# Side-chain replacements in a nanobody designed against a TetR family regulator

The target was a TetR family transcriptional regulator from Eubacteriales, or possibly one domain of it. The site comprised helical surfaces, the N-terminus and an internal loop.

Target sequence: MPKQTFFNLPAEKRKWILNVAVKEFAEQGYKGANISRMVQEAGIAKGSFYQYFEDKDDLYLYIVTIIAGKKLAVYEREKGRLEDLSLTGFLRMISHQMFRDFTENPELLRIGADFVQLEGEPVHQKIMKLYPDITSSFYVPFIEHEIGQGEISGKVNPRLLNFILISLGMYLSYYLKTTNAETIHEELIDQILDDMEYILKNGIYTDKGKSM

Starting nanobody (VHH): QVQLVESGGGSVQAGGSLRLSCAASGTFEFILARGWFRQAPGKEREGVAALLKNFGVTYYADSVKGRFTVSLDNAKNTVYLQMNSLKPEDTALYYCAAASFFSGPIFDSDDYNYWGQGTQVTVSA

Co-folded model of the target and the binder:
Amino acid sequence: MPKQTFFNLPAEKRKWILNVAVKEFAEQGYKGANISRMVQEAGIAKGSFYQYFEDKDDLYLYIVTIIAGKKLAVYEREKGRLEDLSLTGFLRMISHQMFRDFTENPELLRIGADFVQLEGEPVHQKIMKLYPDITSSFYVPFIEHEIGQGEISGKVNPRLLNFILISLGMYLSYYLKTTNAETIHEELIDQILDDMEYILKNGIYTDKGKSM
Amino acid sequence: QVQLVESGGGSVQAGGSLRLSCAASGTFEFILARGWFRQAPGKEREGVAALLKNFGVTYYADSVKGRFTVSLDNAKNTVYLQMNSLKPEDTALYYCAAASFFSGPIFDSDDYNYWGQGTQVTVSA
């Protein structure tokens, strides 16, 4: 996480340094990102970088914290609406918020996609420790509420369904690359969400398939 | 549902010390930061100290650096603000706060989701 000296900078300079860093990580990936290019592009001395951050990991962790925070902001806003908001409604809201945020800055979408490929790296472990409950319980309140209302089957394991939904969300950008979409747009997101909602509400088997 | 309750405020002479406590009740599912803010009469709320829960990293306003210390007791789910060498300009209503995320500076009050009711600190000359 950033040192206090970074937060003491004027707001415009902080935003500029972060924008330069986001572009470097998006273009070069985590492993290819280079501090010397960042400081040259930001117009700061290399020694100034180390006054702000311990290393590249420190800066990367901060950027991922900002990305995760956008998703958590939707959660904090909507968690009091369990009576009015279904699990599938919440999934749609999260996806649209993430789409709007990343449409304004596609470099954040690229960083999110590359993060999945860092599994096994020390930096990935540090990020997963930052929000230990996000992967274990994020959707559980919505799932448990709908089980209690009889809208989701009581046979559903809430923690397993939460794990499935988190895992799909983490790999969504990788899935989108396989569809050969040239650009990600709202209609594509809605189509994916409609297909996911169909699977959640109907399953994949017909009556014929279930009898086998 | 998180609730934050401050205690330990009061009156003290300049040069004295106080320790504020912020007890949390309820489930803290996605709390990244615990912090202290203050508001003097007629002034805007300002950040004082903050702690990142899982990193043990602390941040301080320049006006309190070296005099104030923030700490966390995980077993009691309680954050403390140890205030030493108090000055009359430290007189304010002190709030504890918690954030599940931050999108910018650690002392951006808009990023803090949970707030206590405040505890008064008065430092006389």
């Amino acid at each position: 996480m950033p040192k206090q000296t970074f937060f003491n900078l004027p707001a415009e300079k902080r935003k500029w340094i972060l924008n330069v860093a986001v572009k470097e990580f998006a273009e070069q990936g985590y492993k290819g990102a280079n501090i010397s290019r960042m400081v040259q592009e930001a117009g700061i001395a290399k020694g100034s970088f180390y006054q702000y951050f311990e290393d590249k990991d420190d800066l990367y962790l901060y950027i991922v914290t900002i990305i995760a925070g956008k998703k958590l902001a939707v959660y904090e806003r909507e968690k009091g609406r369990l009576e009015d908001l279904s699990l599938t409604g919440f999934l749609r809201m999260i996806s649209h918020q993430m789409f709007r945020d990343f449409t304004e800055n596609p470099e954040l979408l690229r960083i999110g996609a590359d993060f999945v490929q860092l599994e096994g790296e020390p930096v990935h472990q540090k990020i997963m420790k930052l929000y230990p409950d996000i992967t274990s319980s994020f959707y559980v309140p919505f799932i448990e509420h709908e089980i209690g209302q009889g809208e989701i089957s009581g046979k559903v394991n809430p923690r397993l369904l939460n794990f499935i939904l988190i895992s799909l969300g983490m790999y969504l950008s990788y899935y989108l690359k396989t569809t050969n979409a040239e650009t990600i747009h709202e209609e594509l997101i809605d189509q994916i969400l409609d297909d996911m909602e169909y699977i959640l509400k109907n399953g994949i088997y017909t009556d014929k398939g279930k009898s086998m | 549902q998180v609730q934050l309750v401050e205690s330990g405020g009061g009156s003290v002479q300049a040069g004295g010390s106080l320790r504020l406590s912020c007890a949390a009740s309820g489930t803290f599912e996605f709390i990244l930061a615990r912090g202290w803010f203050r508001q003097a009469p007629g002034k805007e709320r300002e950040g004082v100290a903050a702690l990142l829960k899982n990193f043990g990293v602390t941040y301080y306003a320049d006006s309190v650096k070296g005099r104030f210390t923030v700490s966390l007791d995980n077993a009691k789910n309680t954050v403390y603000l140890q205030m030493n060498s108090l000055k009359p300009e430290d007189t304010a209503l002190y709030y504890c706060a918690a954030a599940s995320f931050f999108s910018g500076p650690i002392f951006d009050s808009d990023d803090y989701n949970y707030w206590g009711q405040g505890t008064q600190v008065t430092v006389s000359a």

Structures and binding effects were predicted, not measured, and may be mistaken. Each round was compared with the parent sequence, the best design up to that point. Numbering is sequential along each chain, without an antibody scheme.

## Round 1: N54R and G104L

N54R in CDR2 and G104L in CDR3 were made in the starting design, which had no reliable placement on the target. For binding, the pair was predicted to be beneficial and was kept. Arg54 lay against target Leu130 and hydrogen-bonded to its backbone, while Leu104 met target Leu18 and Tyr62. Either anchor, polar or hydrophobic, may have settled the binder.

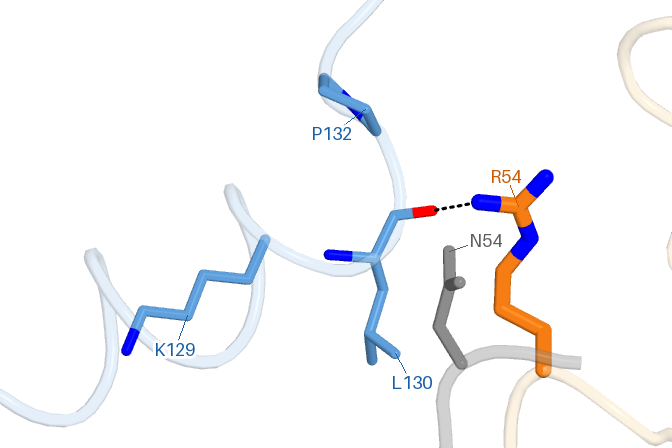
N54R (old side chain gray, new orange) with target Lys129, Leu130 and Pro132 (blue). Each close-up shows one of several predicted models, with close polar atoms joined by dashes; the text counts only contacts that most of the models share.

## Round 2: F102Y and Y114D

In CDR3, F102Y added a hydroxyl to a ring touching target Met1, Tyr62 and Thr65, and Y114D removed a hydrogen-bond partner of target Glu76. Predicted affinity declined, and the parent sequence stood. The variant could not be placed reliably; Asp114 may have repelled target Glu76.

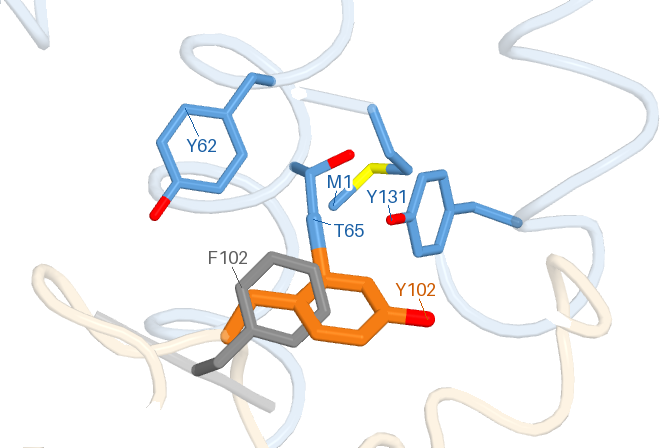
F102Y with target Met1, Tyr62, Thr65 and Tyr131.

## Round 3: E29N and Y114H

E29N altered a CDR1 residue without persistent contacts, and Y114H replaced the tyrosine bonded to target Glu76. The result was modelled as a looser binder than the parent sequence and was dropped. Its placement was again uncertain, hinting that Tyr114 helped hold this pose, although it was never replaced alone.

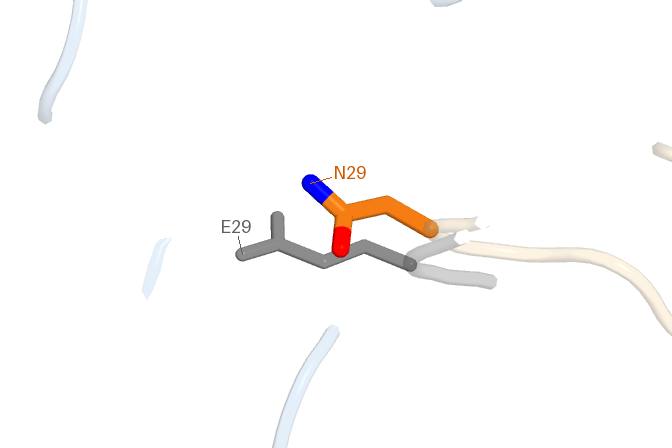
E29N, with no target residue near enough to draw.

## Round 4: F101G, P105G and D108E

CDR3 received F101G, P105G and D108E. Phe101 had contacted target Gly69 and Ala73, Pro105 had rested on target Arg14, and Asp108 had lacked a steady partner. Predicted binding moved upward, and all three were retained.

Glu108 formed a salt bridge with target Arg14, plausibly through its longer reach, while the glycines only grazed the target and may have let the loop relax. Binder Phe30 gained contact with target Phe138 and a backbone hydrogen bond to Glu76, whereas binder Phe102 left target Met1 and Tyr62.

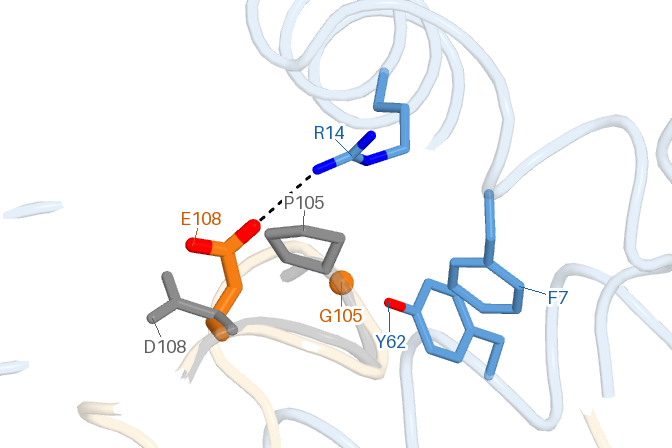
P105G and D108E with target Phe7, Arg14 and Tyr62.

## Round 5: Y59F and L104E

Y59F altered a CDR2 tyrosine that touched target Gln4 and Phe7 and hydrogen-bonded to the Pro2 backbone. L104E replaced a leucine by then resting on target Lys15. The pair was computed to be detrimental to binding and was discarded. Phe59 kept the ring contacts but lost the hydrogen bond, and Glu104 bonded through its backbone to target Arg14 without forming a salt bridge. The missing hydroxyl or lost leucine packing could explain the decline.

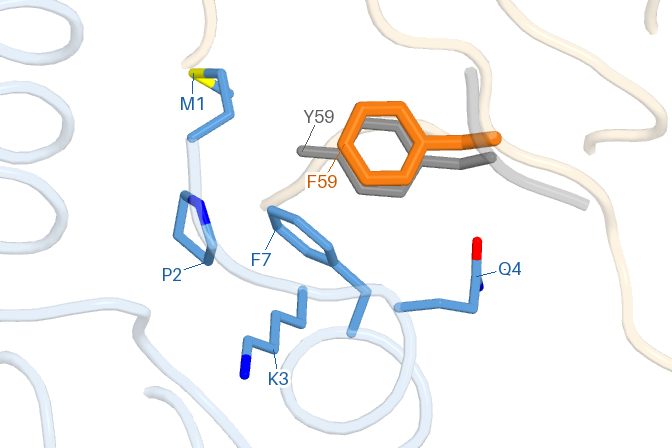
Y59F with target Met1, Pro2, Lys3, Gln4 and Phe7.

## Round 6: F55P and L104Y

F55P removed a CDR2 ring lying among target Met1, Leu61, Thr65 and Leu130, and L104Y enlarged the residue against target Lys15. Modelled affinity fell, so neither was kept. Tyr104 reached target Lys15 and Leu18, but Pro55 retained only target Met1. Proline may have distorted CDR2, or the tyrosine may have fitted poorly.

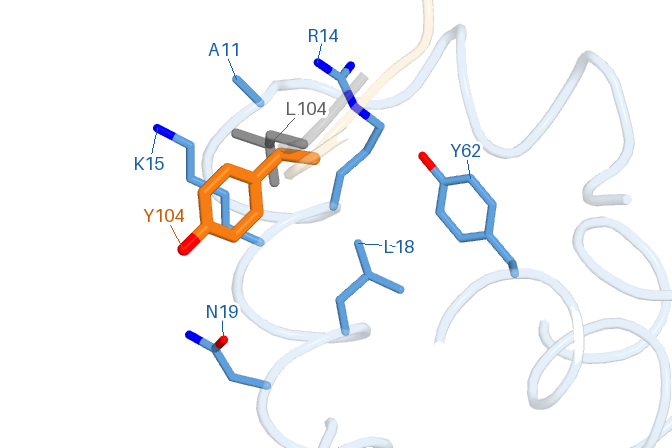
L104Y with target Ala11, Arg14, Lys15, Leu18, Asn19 and Tyr62.

## Round 7: I106M and E108W

In CDR3, I106M changed the residue against target Phe7, and E108W replaced the salt-bridge partner of target Arg14. The variant was predicted to be a far looser binder and was rejected. No dependable pose emerged. Losing the charge pair was a plausible cause, though the more flexible methionine may have contributed.

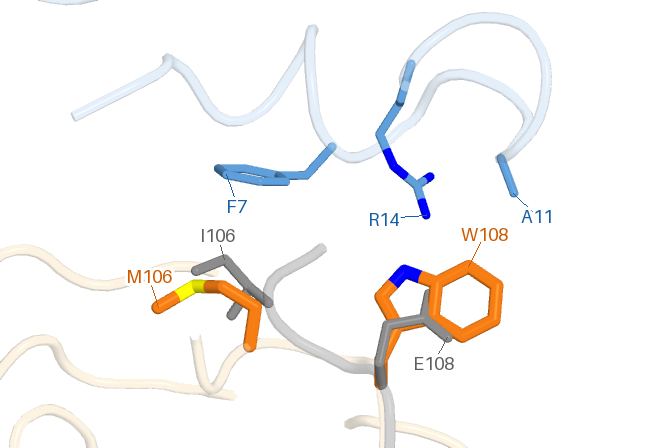
E108W and I106M, laid onto the earlier design's pose, with target Phe7, Ala11 and Arg14.

## Round 8: R54W and S103R

R54W replaced an arginine that engaged target Leu130 and formed a salt bridge with Asp133; S103R replaced a CDR3 serine brushing target Ile66. Computed binding went sharply downward, and the parent sequence remained.

The binder shifted, with Trp54 on target Leu72 and Tyr131, and Arg103 along target Lys15 and Leu18, hydrogen-bonded to Asn19. Binder Phe30 lost target Leu72, Tyr75 and Glu76. The new contacts apparently could not make up for the displaced ones.

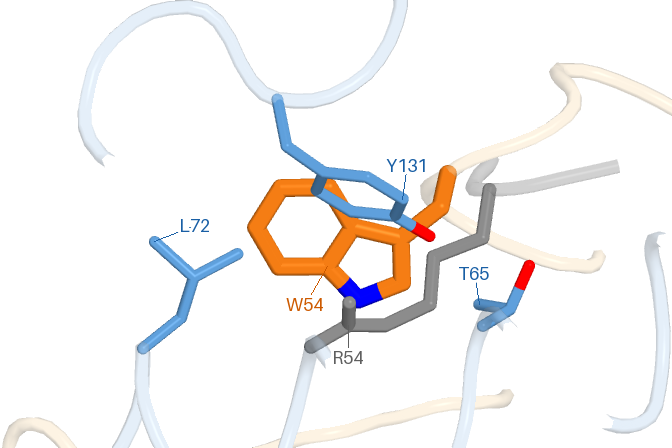
R54W, with the old binder laid onto the new pose, beside target Thr65, Leu72 and Tyr131.

## Round 9: E29N and F30Y

CDR1 received E29N and F30Y. Glu29 had by then hydrogen-bonded to target Tyr75, and Phe30 sat among target Leu72, Tyr75, Asp133, Ile134 and Phe138. The pair was predicted to harm binding and was set aside. Asn29 only skimmed target Asp133, and Tyr30 lost target Phe138 and the backbone bond to Glu76. Lost hydrogen bonds, or a hydroxyl in largely nonpolar surroundings, may have been responsible.

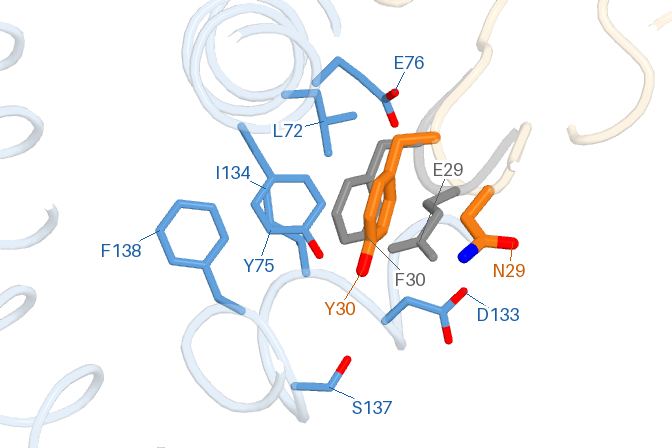
F30Y and E29N with target Leu72, Tyr75, Glu76, Asp133, Ile134, Ser137 and Phe138.

## Round 10: S100Y and F102L

In CDR3, S100Y enlarged a residue touching target Leu72, and F102L replaced a ring that only grazed target Ile66. Predicted affinity improved, and both were carried forward. Tyr100 spanned target Gly69, Leu72, Ala73 and Glu76, and the Leu102 backbone hydrogen-bonded to target Tyr62. Broader coverage of the helix may have helped outweigh losses, including the salt bridge from binder Arg54 to target Asp133.

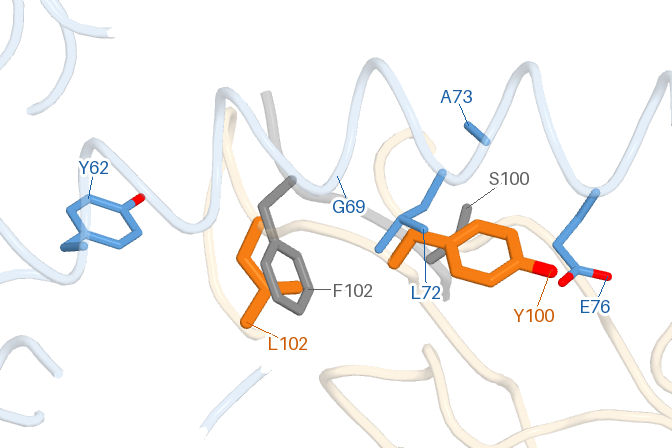
S100Y and F102L with target Tyr62, Gly69, Leu72, Ala73 and Glu76.

## Round 11: G101A and N113Q

G101A and N113Q altered CDR3 residues in light contact with the target, the first at Thr65 and Gly69, the second at Ala73. The variant was modelled as about as tight a binder as the parent sequence, which was retained. Ala101 remained marginally engaged and Gln113 had no stable partner, consistent with little change.

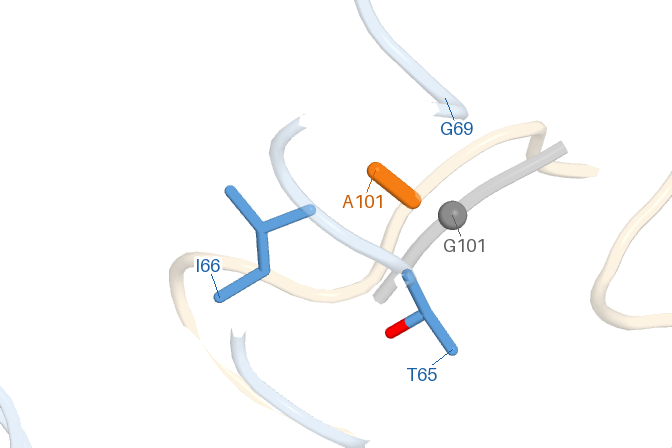
G101A with target Thr65, Ile66 and Gly69.

## Round 12: F55E, L102Y and L104W

F55E replaced the ring among target Met1, Leu61, Thr65 and Leu130. L102Y and L104W enlarged residues whose backbones bonded to target Tyr62 and Arg14, respectively. Predicted binding dropped steeply, and none was kept.

Glu55 hydrogen-bonded to target Tyr131 but lost Leu61 and Thr65. Tyr102 traded its backbone bond for packing, and Trp104 spread across target Lys15, Leu18, Val22 and Ile66. A charge in a nonpolar patch, or crowding in CDR3, may have outweighed the added contacts.

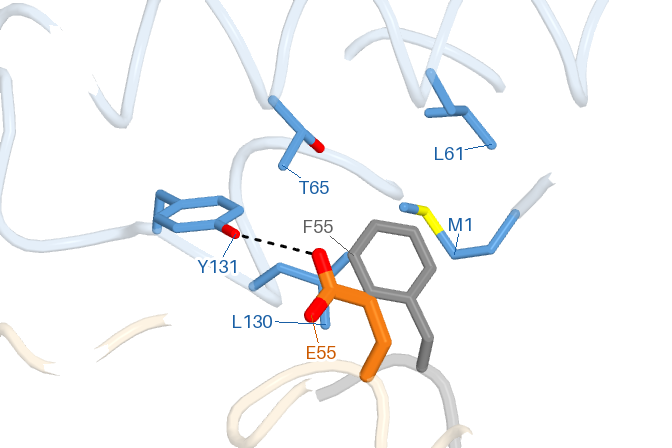
F55E with target Met1, Leu61, Thr65, Leu130 and Tyr131.

## Round 13: L102A and L104Y

L102A and L104Y replaced the same leucines, backbone-bonded to target Tyr62 and Arg14. Their computed effect on binding was detrimental, and both were dropped. Ala102 touched target Tyr62 and Thr65, while Tyr104 met target Leu18 and Ile66 and moved its backbone bond to Tyr62. These contacts did not clearly explain the decline.

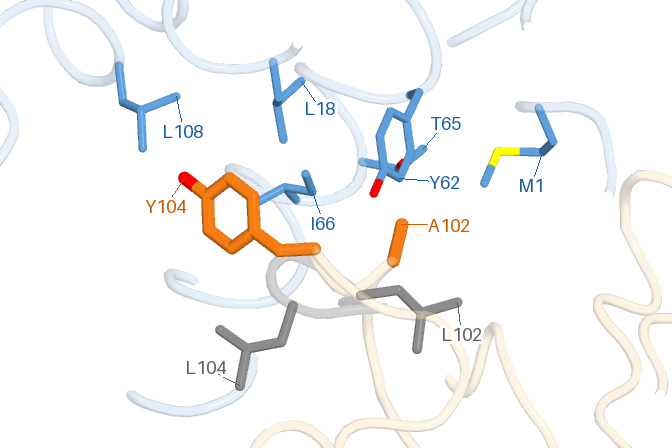
L104Y and L102A with target Met1, Leu18, Tyr62, Thr65, Ile66 and Leu108.

## Round 14: Y59S and I106T

Y59S removed the ring engaging target Pro2, Gln4 and Phe7, and I106T made another neighbour of Phe7 smaller and polar. Expected affinity declined greatly, and the parent sequence stood. In a shifted pose, Ser59 scarcely reached the target, Thr106 hydrogen-bonded to target Arg14, and binder Tyr60 lost its backbone bond to target Gln4. Removing both side chains from target Phe7 probably undermined the N-terminal anchor.

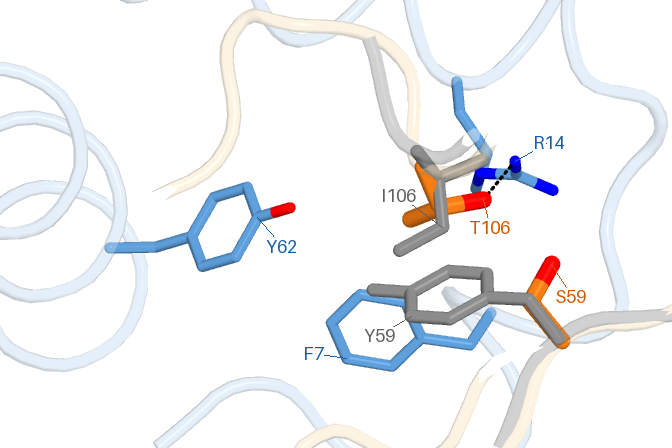
Y59S and I106T, with the old binder laid onto the new pose, beside target Phe7, Arg14 and Tyr62.

## Round 15: F55V and D111A

F55V shrank the residue against target Met1, Leu61, Thr65 and Leu130, and D111A removed a CDR3 charge without a steady partner. The predicted direction of binding was upward, and both were adopted.

Val55 lay on target Lys129 and Leu130, binder Leu32 gained target Leu130 and Tyr131, and Arg54 moved its hydrogen bond to the target Lys129 backbone. A compact nonpolar residue may have let this target loop settle closer. Ala111 made no lasting contact but could have acted indirectly.

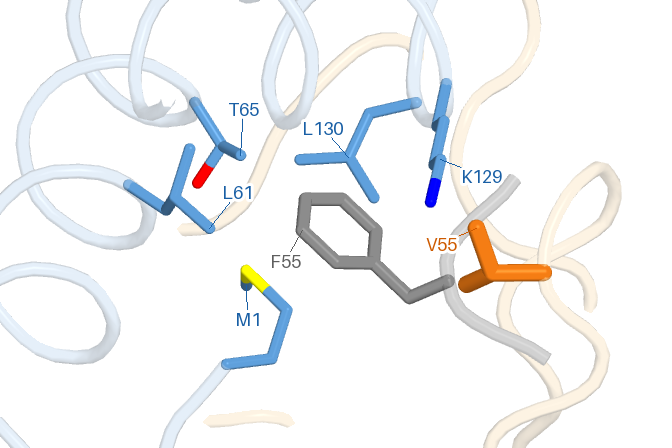
F55V with target Met1, Leu61, Thr65, Lys129 and Leu130.

## Round 16: G101N and G105S

G101N and G105S added side chains where CDR3 skimmed the target, the first at Thr65, Gly69 and Tyr131, the second at Phe7, Arg14 and Tyr62. The pair was predicted to be strongly detrimental and was rejected. Asn101 made only faint contacts, Ser105 hydrogen-bonded to target Arg14, and binder Leu32 lost target Thr65 and Leu130. The loop may have needed very small residues to sit closely.

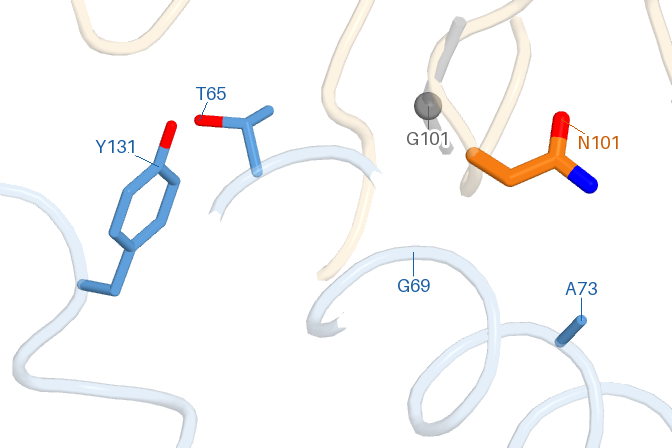
G101N with target Thr65, Gly69, Ala73 and Tyr131.

## Final design

The best design came from round 15 and carried N54R, F55V, S100Y, F101G, F102L, G104L, P105G, D108E and D111A. It was predicted to bind far better than the start, with a confidently modelled interface.

Final sequence: QVQLVESGGGSVQAGGSLRLSCAASGTFEFILARGWFRQAPGKEREGVAALLKRVGVTYYADSVKGRFTVSLDNAKNTVYLQMNSLKPEDTALYYCAAAYGLSLGIFESDAYNYWGQGTQVTVSA

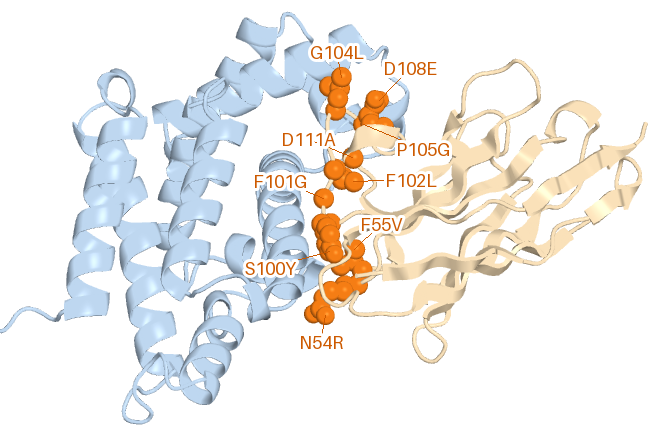
The final complex, with the target pale blue, the binder pale orange and side chains differing from the start as orange spheres.

## What the predictions favored

Because replacements always came in groups, individual preferences remained inferences. At the target's N-terminal end, the predictions favored binder Tyr59, with its ring and hydroxyl, hydrophobic Ile106 against target Phe7, and Glu108 opposite target Arg14. Along the helices, they favored an aromatic at binder position 100, leucines at 102 and 104, glycine or alanine at 101, and glycine at 105. Around the target loop from Lys129 to Ile134, they favored binder Arg54 as a hydrogen-bond donor, supported by nonpolar Phe30, Leu32 and Val55.

Disfavored binders carried proline or glutamate at 55, an aromatic or acid at 104, tryptophan at 54 or 108, or replacements of Tyr59 or Tyr114. Extra contacts from bulkier side chains did not reliably improve predicted binding.